Mutations in a minibinder against a WXG100 family protein

The target was a WXG100 family type VII secretion target from Actinomadura.

Target sequence: MSELEVALKHLHKDADNWRNAAKVMEKAARDVAAMKDLASGFGYLGKKAECDTTYATLNQTLVNVGGQAGKVFQEIAHKLDTVGRAYEHAEEMNVADVKKIRQGWHI

Starting minibinder: SILLRYLAKLRNIKTKGSNGRSKTKRKLAKVEAEEDGDEDEIKALKALIKSYTKFLSPADIMIAAVERLLAIEAAIAAAESGGGEEEENN

Folding the sequences together gives this model.
């Protein structure tokens, strides 16, 4: 296996690692979302305590951060695969270019 | 790194939850000290404190997820530094 072929396999492996990272964040966001029912459980007592919406806002903020991270990590994975495929079909291949791309998107 | 930025953001959110819990505890102490303190308000404040305490669990879930990803990042970097790049036909 050539040095370039090894570098391209590593680039696609990096993409897989980012997709797995997206799954981790997406699962964490789902787990947090399942805990938001506490706000609906306040009902009359919540109104009596003059609760601001701080709990519900913080929970939703956590969910949004996890979802955003998942999307960002999926986009990184897609870009790495796209670049890898472009280099696989190029007439001119450069191991140094592949290594630079990996350095920019380490996980 | 992007993971460290997410970690800092999540820790800030957790701190906001802890601060909300402390503020609610102080309000509860005030209402309990009043001779004609509203029993329904006391119940509601106690329930809100319990809910803030339960919020720390979701915050820790998110923080743990990012900490896991940072550990994976470190393990990948260590393997690439110390291991050969060779993939052999077995």
């Amino acid at each position: 296996m050539s040095e370039l072929e090894v570098a391209l396999k590593h680039l696609h492996k990096d993409a897989d690692n980012w997709r797995n990272a997206a799954k981790v964040m997406e699962k964490a966001a789902r787990d947090v979302a399942a805990m938001k029912d506490l706000a609906s459980g306040f009902g009359y007592l919540g109104k009596k305590a003059e609760c601001d919406t701080t709990y519900a806002t913080l929970n939703q903020t956590l969910v949004n951060v996890g979802g955003q991270a998942g999307k960002v990590f999926q986009e990184i994975a897609h870009k790495l695969d796209t670049v890898g495929r472009a280099y696989e079909h190029a007439e001119e291949m450069n191991v140094a270019d592949v290594k630079k791309i990996r350095q920019g998107w380490h996980i | 790194s992007i993971l460290l930025r997410y970690l800092a953001k999540l820790r800030n959110i957790k701190t906001k939850g802890s601060n909300g819990r402390s503020k609610t505890k102080r309000k509860l102490a005030k209402v309990e000290a009043e001779e004609d303190g509203d029993e329904d308000e006391i119940k509601a404040l106690k329930a809100l404190i319990k809910s803030y305490t339960k919020f720390l669990s979701p915050a820790d879930i998110m923080i743990a997820a990012v900490e896991r990803l940072l550990a994976i990042e470190a393990a990948i970097a260590a393997a690439e530094s110390g291991g050969g790049e060779e993939e052999e036909n077995n």

All structures and binding effects here are model predictions, and experiments might show something different.

Round 1 put lysine in place of the binder's Glu73 and tyrosine in place of Glu80, both in its second helix. The pair was predicted to destabilize the complex, so the starting design remained the reference, the best design so far. Glu73 had hydrogen-bonded to target His106 and packed against Ile107, while Glu80 had formed a salt bridge with target Arg102, despite lying near the like-charged Asp14. The binder adopted a different pose, with Lys73 lacking a steady partner and Tyr80 only grazing target Gly41. Losing those polar contacts may have mattered, but neither mutation was isolated.

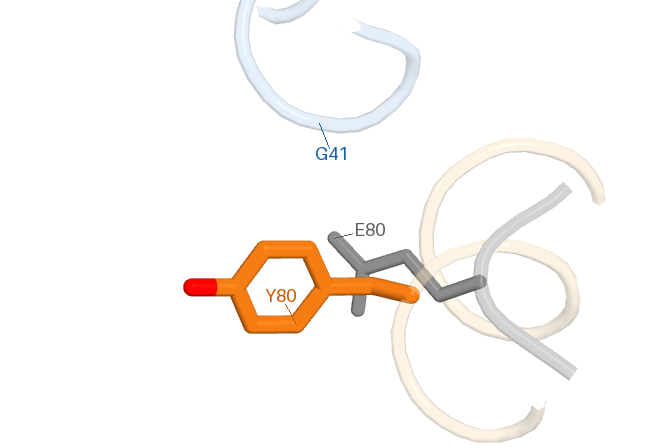
Tyrosine in place of Glu80 near target Gly41, with the old binder laid onto the new pose; close-ups show old side chains in gray, new ones in orange and target residues in blue. The close-ups each come from a single predicted structure, whose polar contacts are dashed; the text follows the consensus of the predictions, so the two can differ.

With alanine in place of Gly17 and glutamate in place of Ala79, the round 2 design was expected to be a stronger binder and became the reference. Position 17, in the first helix, brushed target Leu58 before and after, and position 79 had no steady partner either way. The contacts did not explain the gain, although alanine generally suits a helix better than glycine does.

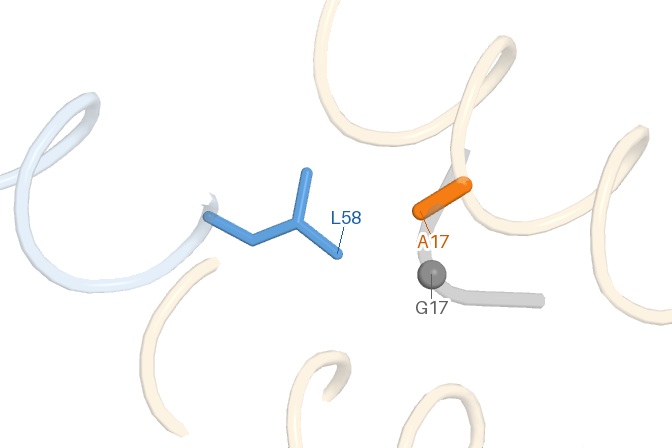
Alanine in place of Gly17, with target Leu58.

In round 3, arginine in place of Ile13 was predicted to destabilize the complex greatly and was dropped. Both side chains packed against target Thr61, but the binder's Lys9 lost its contact with target Val65. A positive charge may be poorly tolerated beside this largely nonpolar stretch of the target.

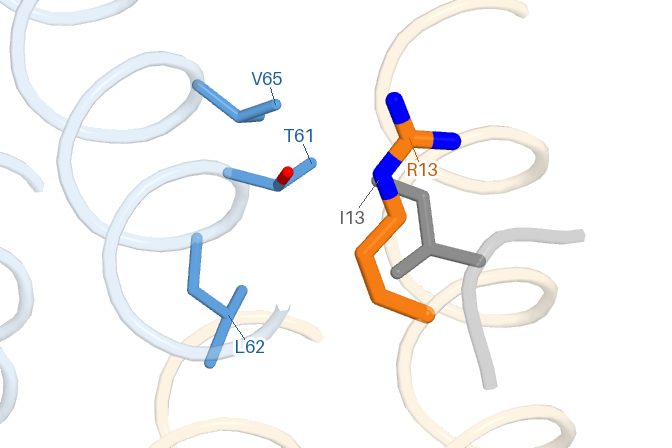
Arginine in place of Ile13, with target Thr61, Leu62 and Val65.

Round 4 tried glutamine in place of Glu73, which was predicted to stabilize the complex and was carried forward. The neutral amide kept the packing against target Ile107 and added a hydrogen bond to its backbone, while the binder's Ile76 gained contact with target Asn17. Unlike glutamate, glutamine can donate a hydrogen bond, which may have helped in this pose.

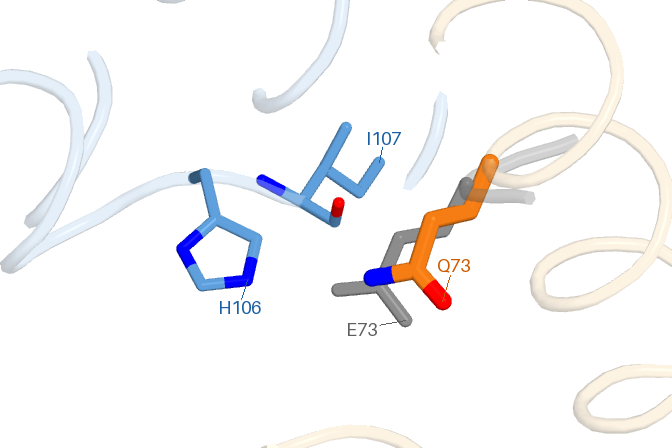
Glutamine in place of Glu73, with target His106 and Ile107.

Threonine in place of Met62, in round 5, gave what was expected to be a much weaker binder, and the reference stood. From the middle of the second helix, methionine had packed against target Ala28, Val32 and Leu62. Threonine only skimmed the latter two, and the pose shifted. It was probably too short and polar to fill this hydrophobic site.

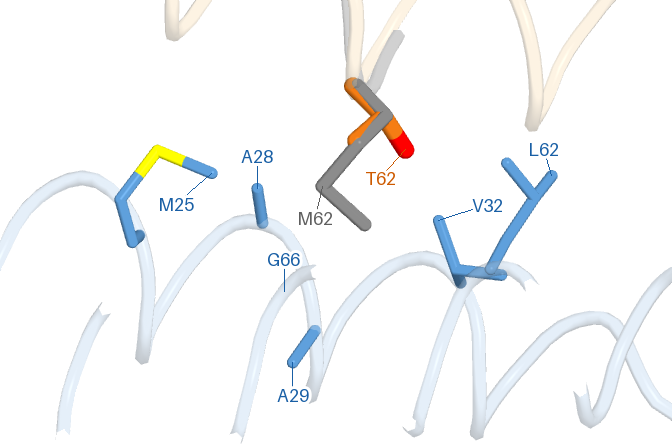
Threonine in place of Met62, with target Met25, Ala28, Ala29, Val32, Leu62 and Gly66.

For round 6, valine in place of Ile61 left predicted stability about the same and was not kept. Isoleucine had rested on target Val32 and Met35, whereas the smaller valine lay loosely by Val24 and Ala28. A few contacts elsewhere also disappeared, including a hydrogen bond from the binder's Lys54 to the backbone of target Leu38. Evidently this packing was not essential.

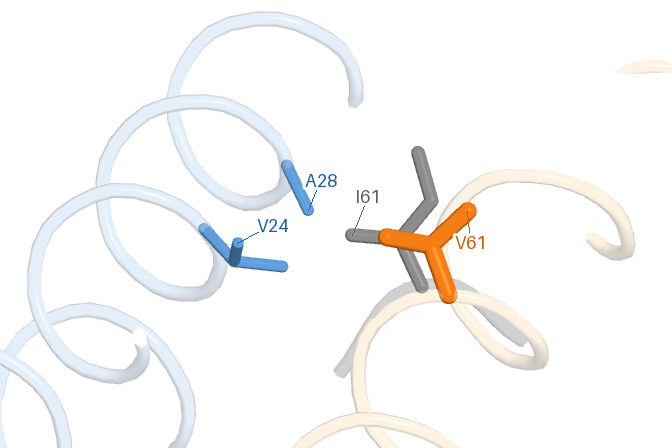
Valine in place of Ile61, with target Val24 and Ala28 and the old binder laid onto the new pose.

Round 7 combined leucine in place of Lys50 with aspartate in place of Phe55. These mutations were predicted to destabilize the complex severely and were discarded. Lys50 had made no steady contact, but Phe55 had packed among target Tyr55, Leu58, Asn59 and Leu62. The variant could not be placed reliably on the target. A carboxylate in that mostly hydrophobic pocket was the likelier cause, though it was not tested alone.

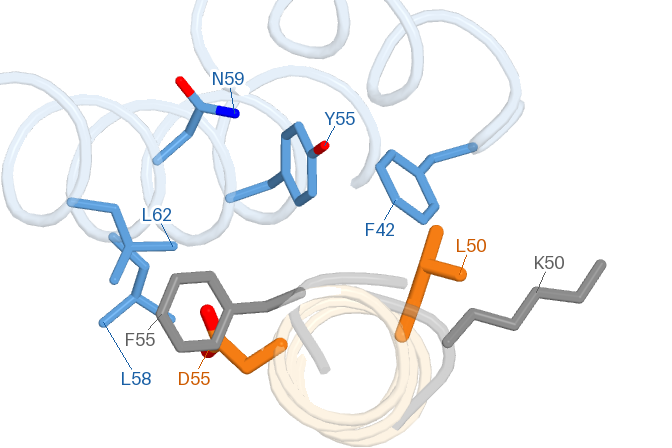
Aspartate in place of Phe55 and leucine in place of Lys50, laid onto the earlier pose, with target Phe42, Tyr55, Leu58, Asn59 and Leu62.

Round 8 brought threonine in place of Ile13, tyrosine in place of Ser51, leucine in place of Phe55 and isoleucine in place of Pro58. The result was expected to be a stronger binder and took over as the reference. In a shifted pose, Thr13 packed against target Leu58, Thr61 and Leu62, where isoleucine had made only glancing contact. Ser51 had touched target Phe42 and hydrogen-bonded to the backbone of Cys51; tyrosine instead bonded to the backbone of Leu38 and covered Leu38, Ala39, Phe42 and Tyr55.

Leu55 kept the phenylalanine's partners and also reached target Val32 and Met35. The binder's Ile58 lay against target Ala28, Asp31 and Val32, where proline had met Val32, Met35 and Leu62. Broader hydrophobic packing and the removal of a proline from the helix were both plausible benefits, but no single mutation could be credited.

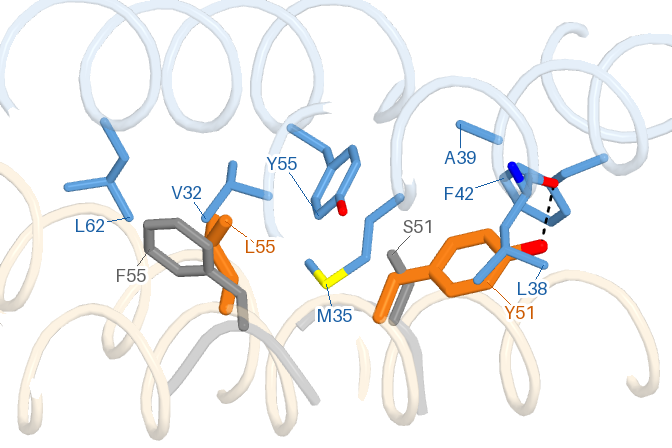
Leucine in place of Phe55 and tyrosine in place of Ser51, with target Val32, Met35, Leu38, Ala39, Phe42, Tyr55 and Leu62 and the old binder laid onto the new pose.

In round 9 the binder received glutamate in place of Lys27, glutamine in place of Ala44, and aspartate in place of both Glu80 and Glu88. Predicted stability hardly moved, and the reference was retained. Position 27 lost a faint contact with target Lys48 and Ala49, position 44 stayed on target Leu45, and position 88 remained free. Asp80 added a salt bridge to target Lys99 and a hydrogen bond to Gln103, but such polar contacts may gain little when they compete with water.

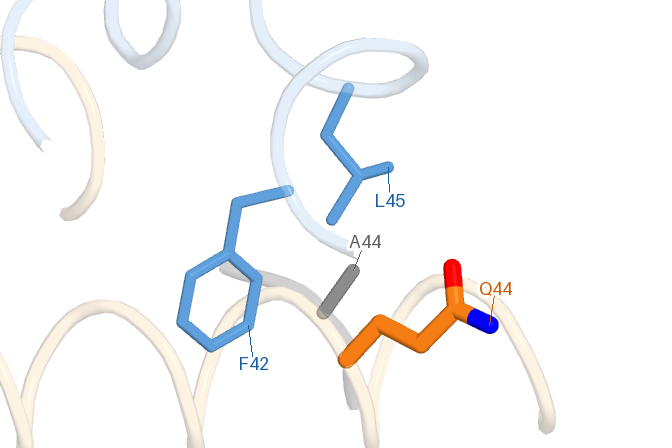
Glutamine in place of Ala44, with target Phe42 and Leu45.

Isoleucine in place of Tyr51 and aspartate in place of Leu55 made up round 10. This variant was expected to be a far weaker binder and was set aside. Both original residues had packed extensively around target Tyr55, and without them no dependable pose emerged. As in round 7, aspartate at binder position 55 was the natural suspect, though isoleucine may have contributed.

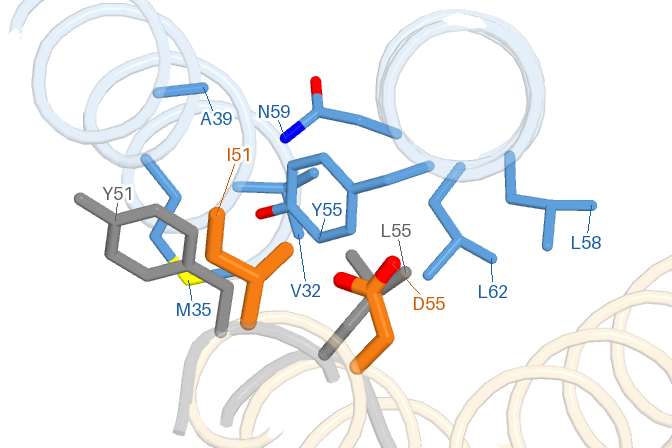
Aspartate in place of Leu55 and isoleucine in place of Tyr51, laid onto the earlier pose, with target Val32, Met35, Ala39, Tyr55, Leu58, Asn59 and Leu62.

Round 11 introduced phenylalanine in place of Leu48, leucine in place of Ala59, isoleucine in place of Leu69 and tyrosine in place of Glu80. Together they were predicted neither to stabilize nor to destabilize the complex, and none was kept. Phe48 traded target Phe42 and Cys51 for Ala39 and Asp52, and Leu59 met target Leu62 as alanine had. Ile69 kept target Trp18 but exchanged Ala21 and Phe73 for Asn17. Tyr80 lay along target Lys99, Arg102 and Gln103, hydrogen-bonding to the arginine. The binder's Thr13 lost some packing, so gains and losses may have cancelled.

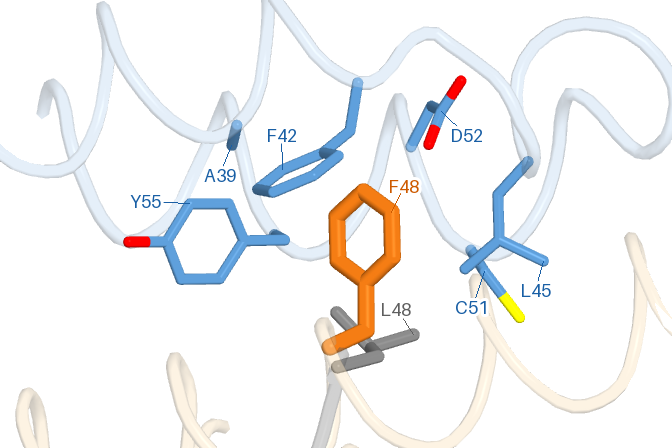
Phenylalanine in place of Leu48, with target Ala39, Phe42, Leu45, Cys51, Asp52 and Tyr55.

With phenylalanine in place of Tyr51 and glutamate in place of Gly84, round 12 was expected to bind about as well as the reference, which stayed. Phe51 could not hydrogen-bond to the backbone of target Leu38, yet it packed against Met35, Leu38 and Tyr55. Position 84 had no steady partner in either form. The tyrosine hydroxyl therefore appeared dispensable.

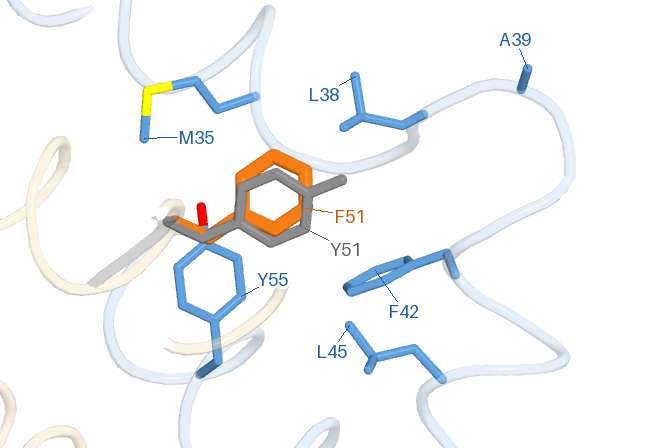
Phenylalanine in place of Tyr51, with target Met35, Leu38, Ala39, Phe42, Leu45 and Tyr55.

Round 13 restored glutamate in place of Gln73, with no real change in predicted stability, so glutamine was retained. Glutamine now sat against target Trp18 and His106. Glutamate hydrogen-bonded to Trp18 but came near the negative Asp14, and the binder's Glu79 lost its salt bridge to target Arg102. The advantage of glutamine in round 4 may have depended on the earlier pose.

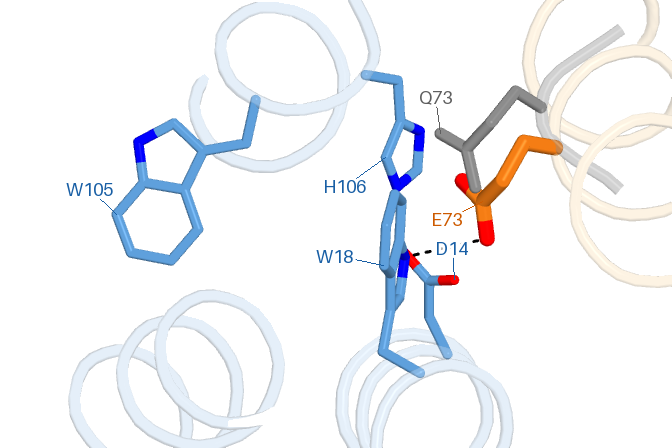
Glutamate in place of Gln73, with target Asp14, Trp18, Trp105 and His106.

Tryptophan in place of Thr13, in round 14, yielded a binder of similar expected strength and was not adopted. It kept the packing on target Leu58, Thr61 and Leu62 and hydrogen-bonded to the backbone of Leu58, while the binder's Lys9 and Lys16 lost contacts. Since so large a residue fitted, charge seemed a better explanation than bulk for the arginine result in round 3.

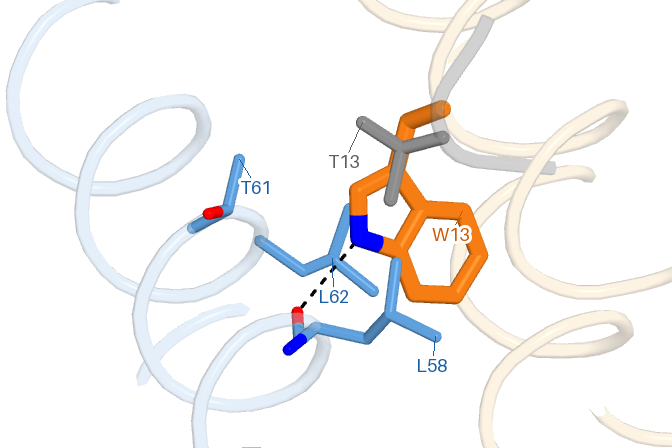
Tryptophan in place of Thr13, with target Leu58, Thr61 and Leu62.

In round 15, histidine in place of Ile72 was predicted to leave stability essentially unchanged, and the reference held. Either residue packed against target Asn17, a polar partner that apparently did not demand a hydrophobic side chain. Nearby binder residues gained contacts with target His10 and lost others with Arg102, Gln103 and His106.

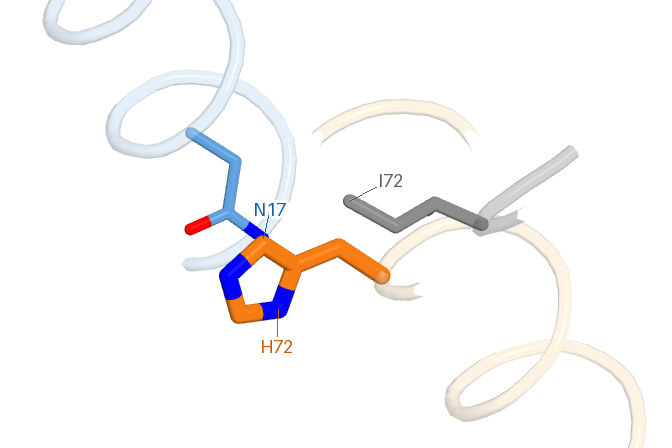
Histidine in place of Ile72, with target Asn17.

Round 16 paired alanine in place of Leu48 with histidine in place of Tyr51. The variant was expected to be neither a stronger nor a weaker binder and was not carried forward. Alanine gave up the leucine's packing on target Phe42, Cys51 and Tyr55, while histidine still lay against target Leu38 and Tyr55. A flat ring at position 51 may have been enough to hold this end of the interface.

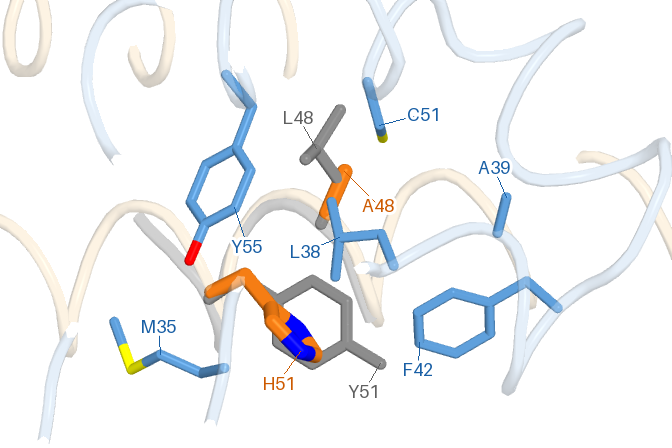
Histidine in place of Tyr51 and alanine in place of Leu48, with target Met35, Leu38, Ala39, Phe42, Cys51 and Tyr55.

The best design overall came from round 8 and also carried the mutations of rounds 2 and 4. It had a confidently modelled interface and was expected to be a much stronger binder than the starting design.

Final sequence: SILLRYLAKLRNTKTKASNGRSKTKRKLAKVEAEEDGDEDEIKALKALIKYYTKLLSIADIMIAAVERLLAIQAAIAAEESGGGEEEENN

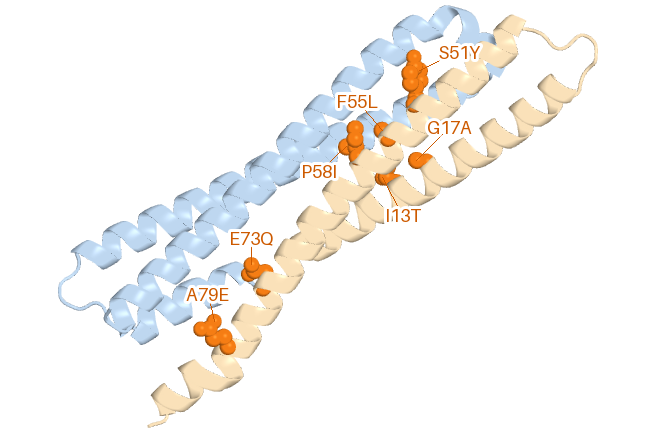
The final complex, with the target in pale blue, the binder in pale orange and side chains that differ from the start as orange spheres.

Against this target, the predictions favored a hydrophobic helix face centered on binder positions 55 and 62: leucine or phenylalanine at 55, against target Tyr55, Leu58 and Leu62, and a long nonpolar residue such as methionine at 62, near target Met25, Ala28 and Leu62. Around these, they favored an aromatic ring at 51 by target Leu38, isoleucine at 58 by target Val32, and an uncharged residue at 13 by target Thr61. Binder positions 48, 61, 72 and 80 appeared tolerant, and glutamine's advantage at 73 depended on context. The mutations to avoid, by these predictions, were arginine at 13, threonine at 62 and, most likely, aspartate at 55.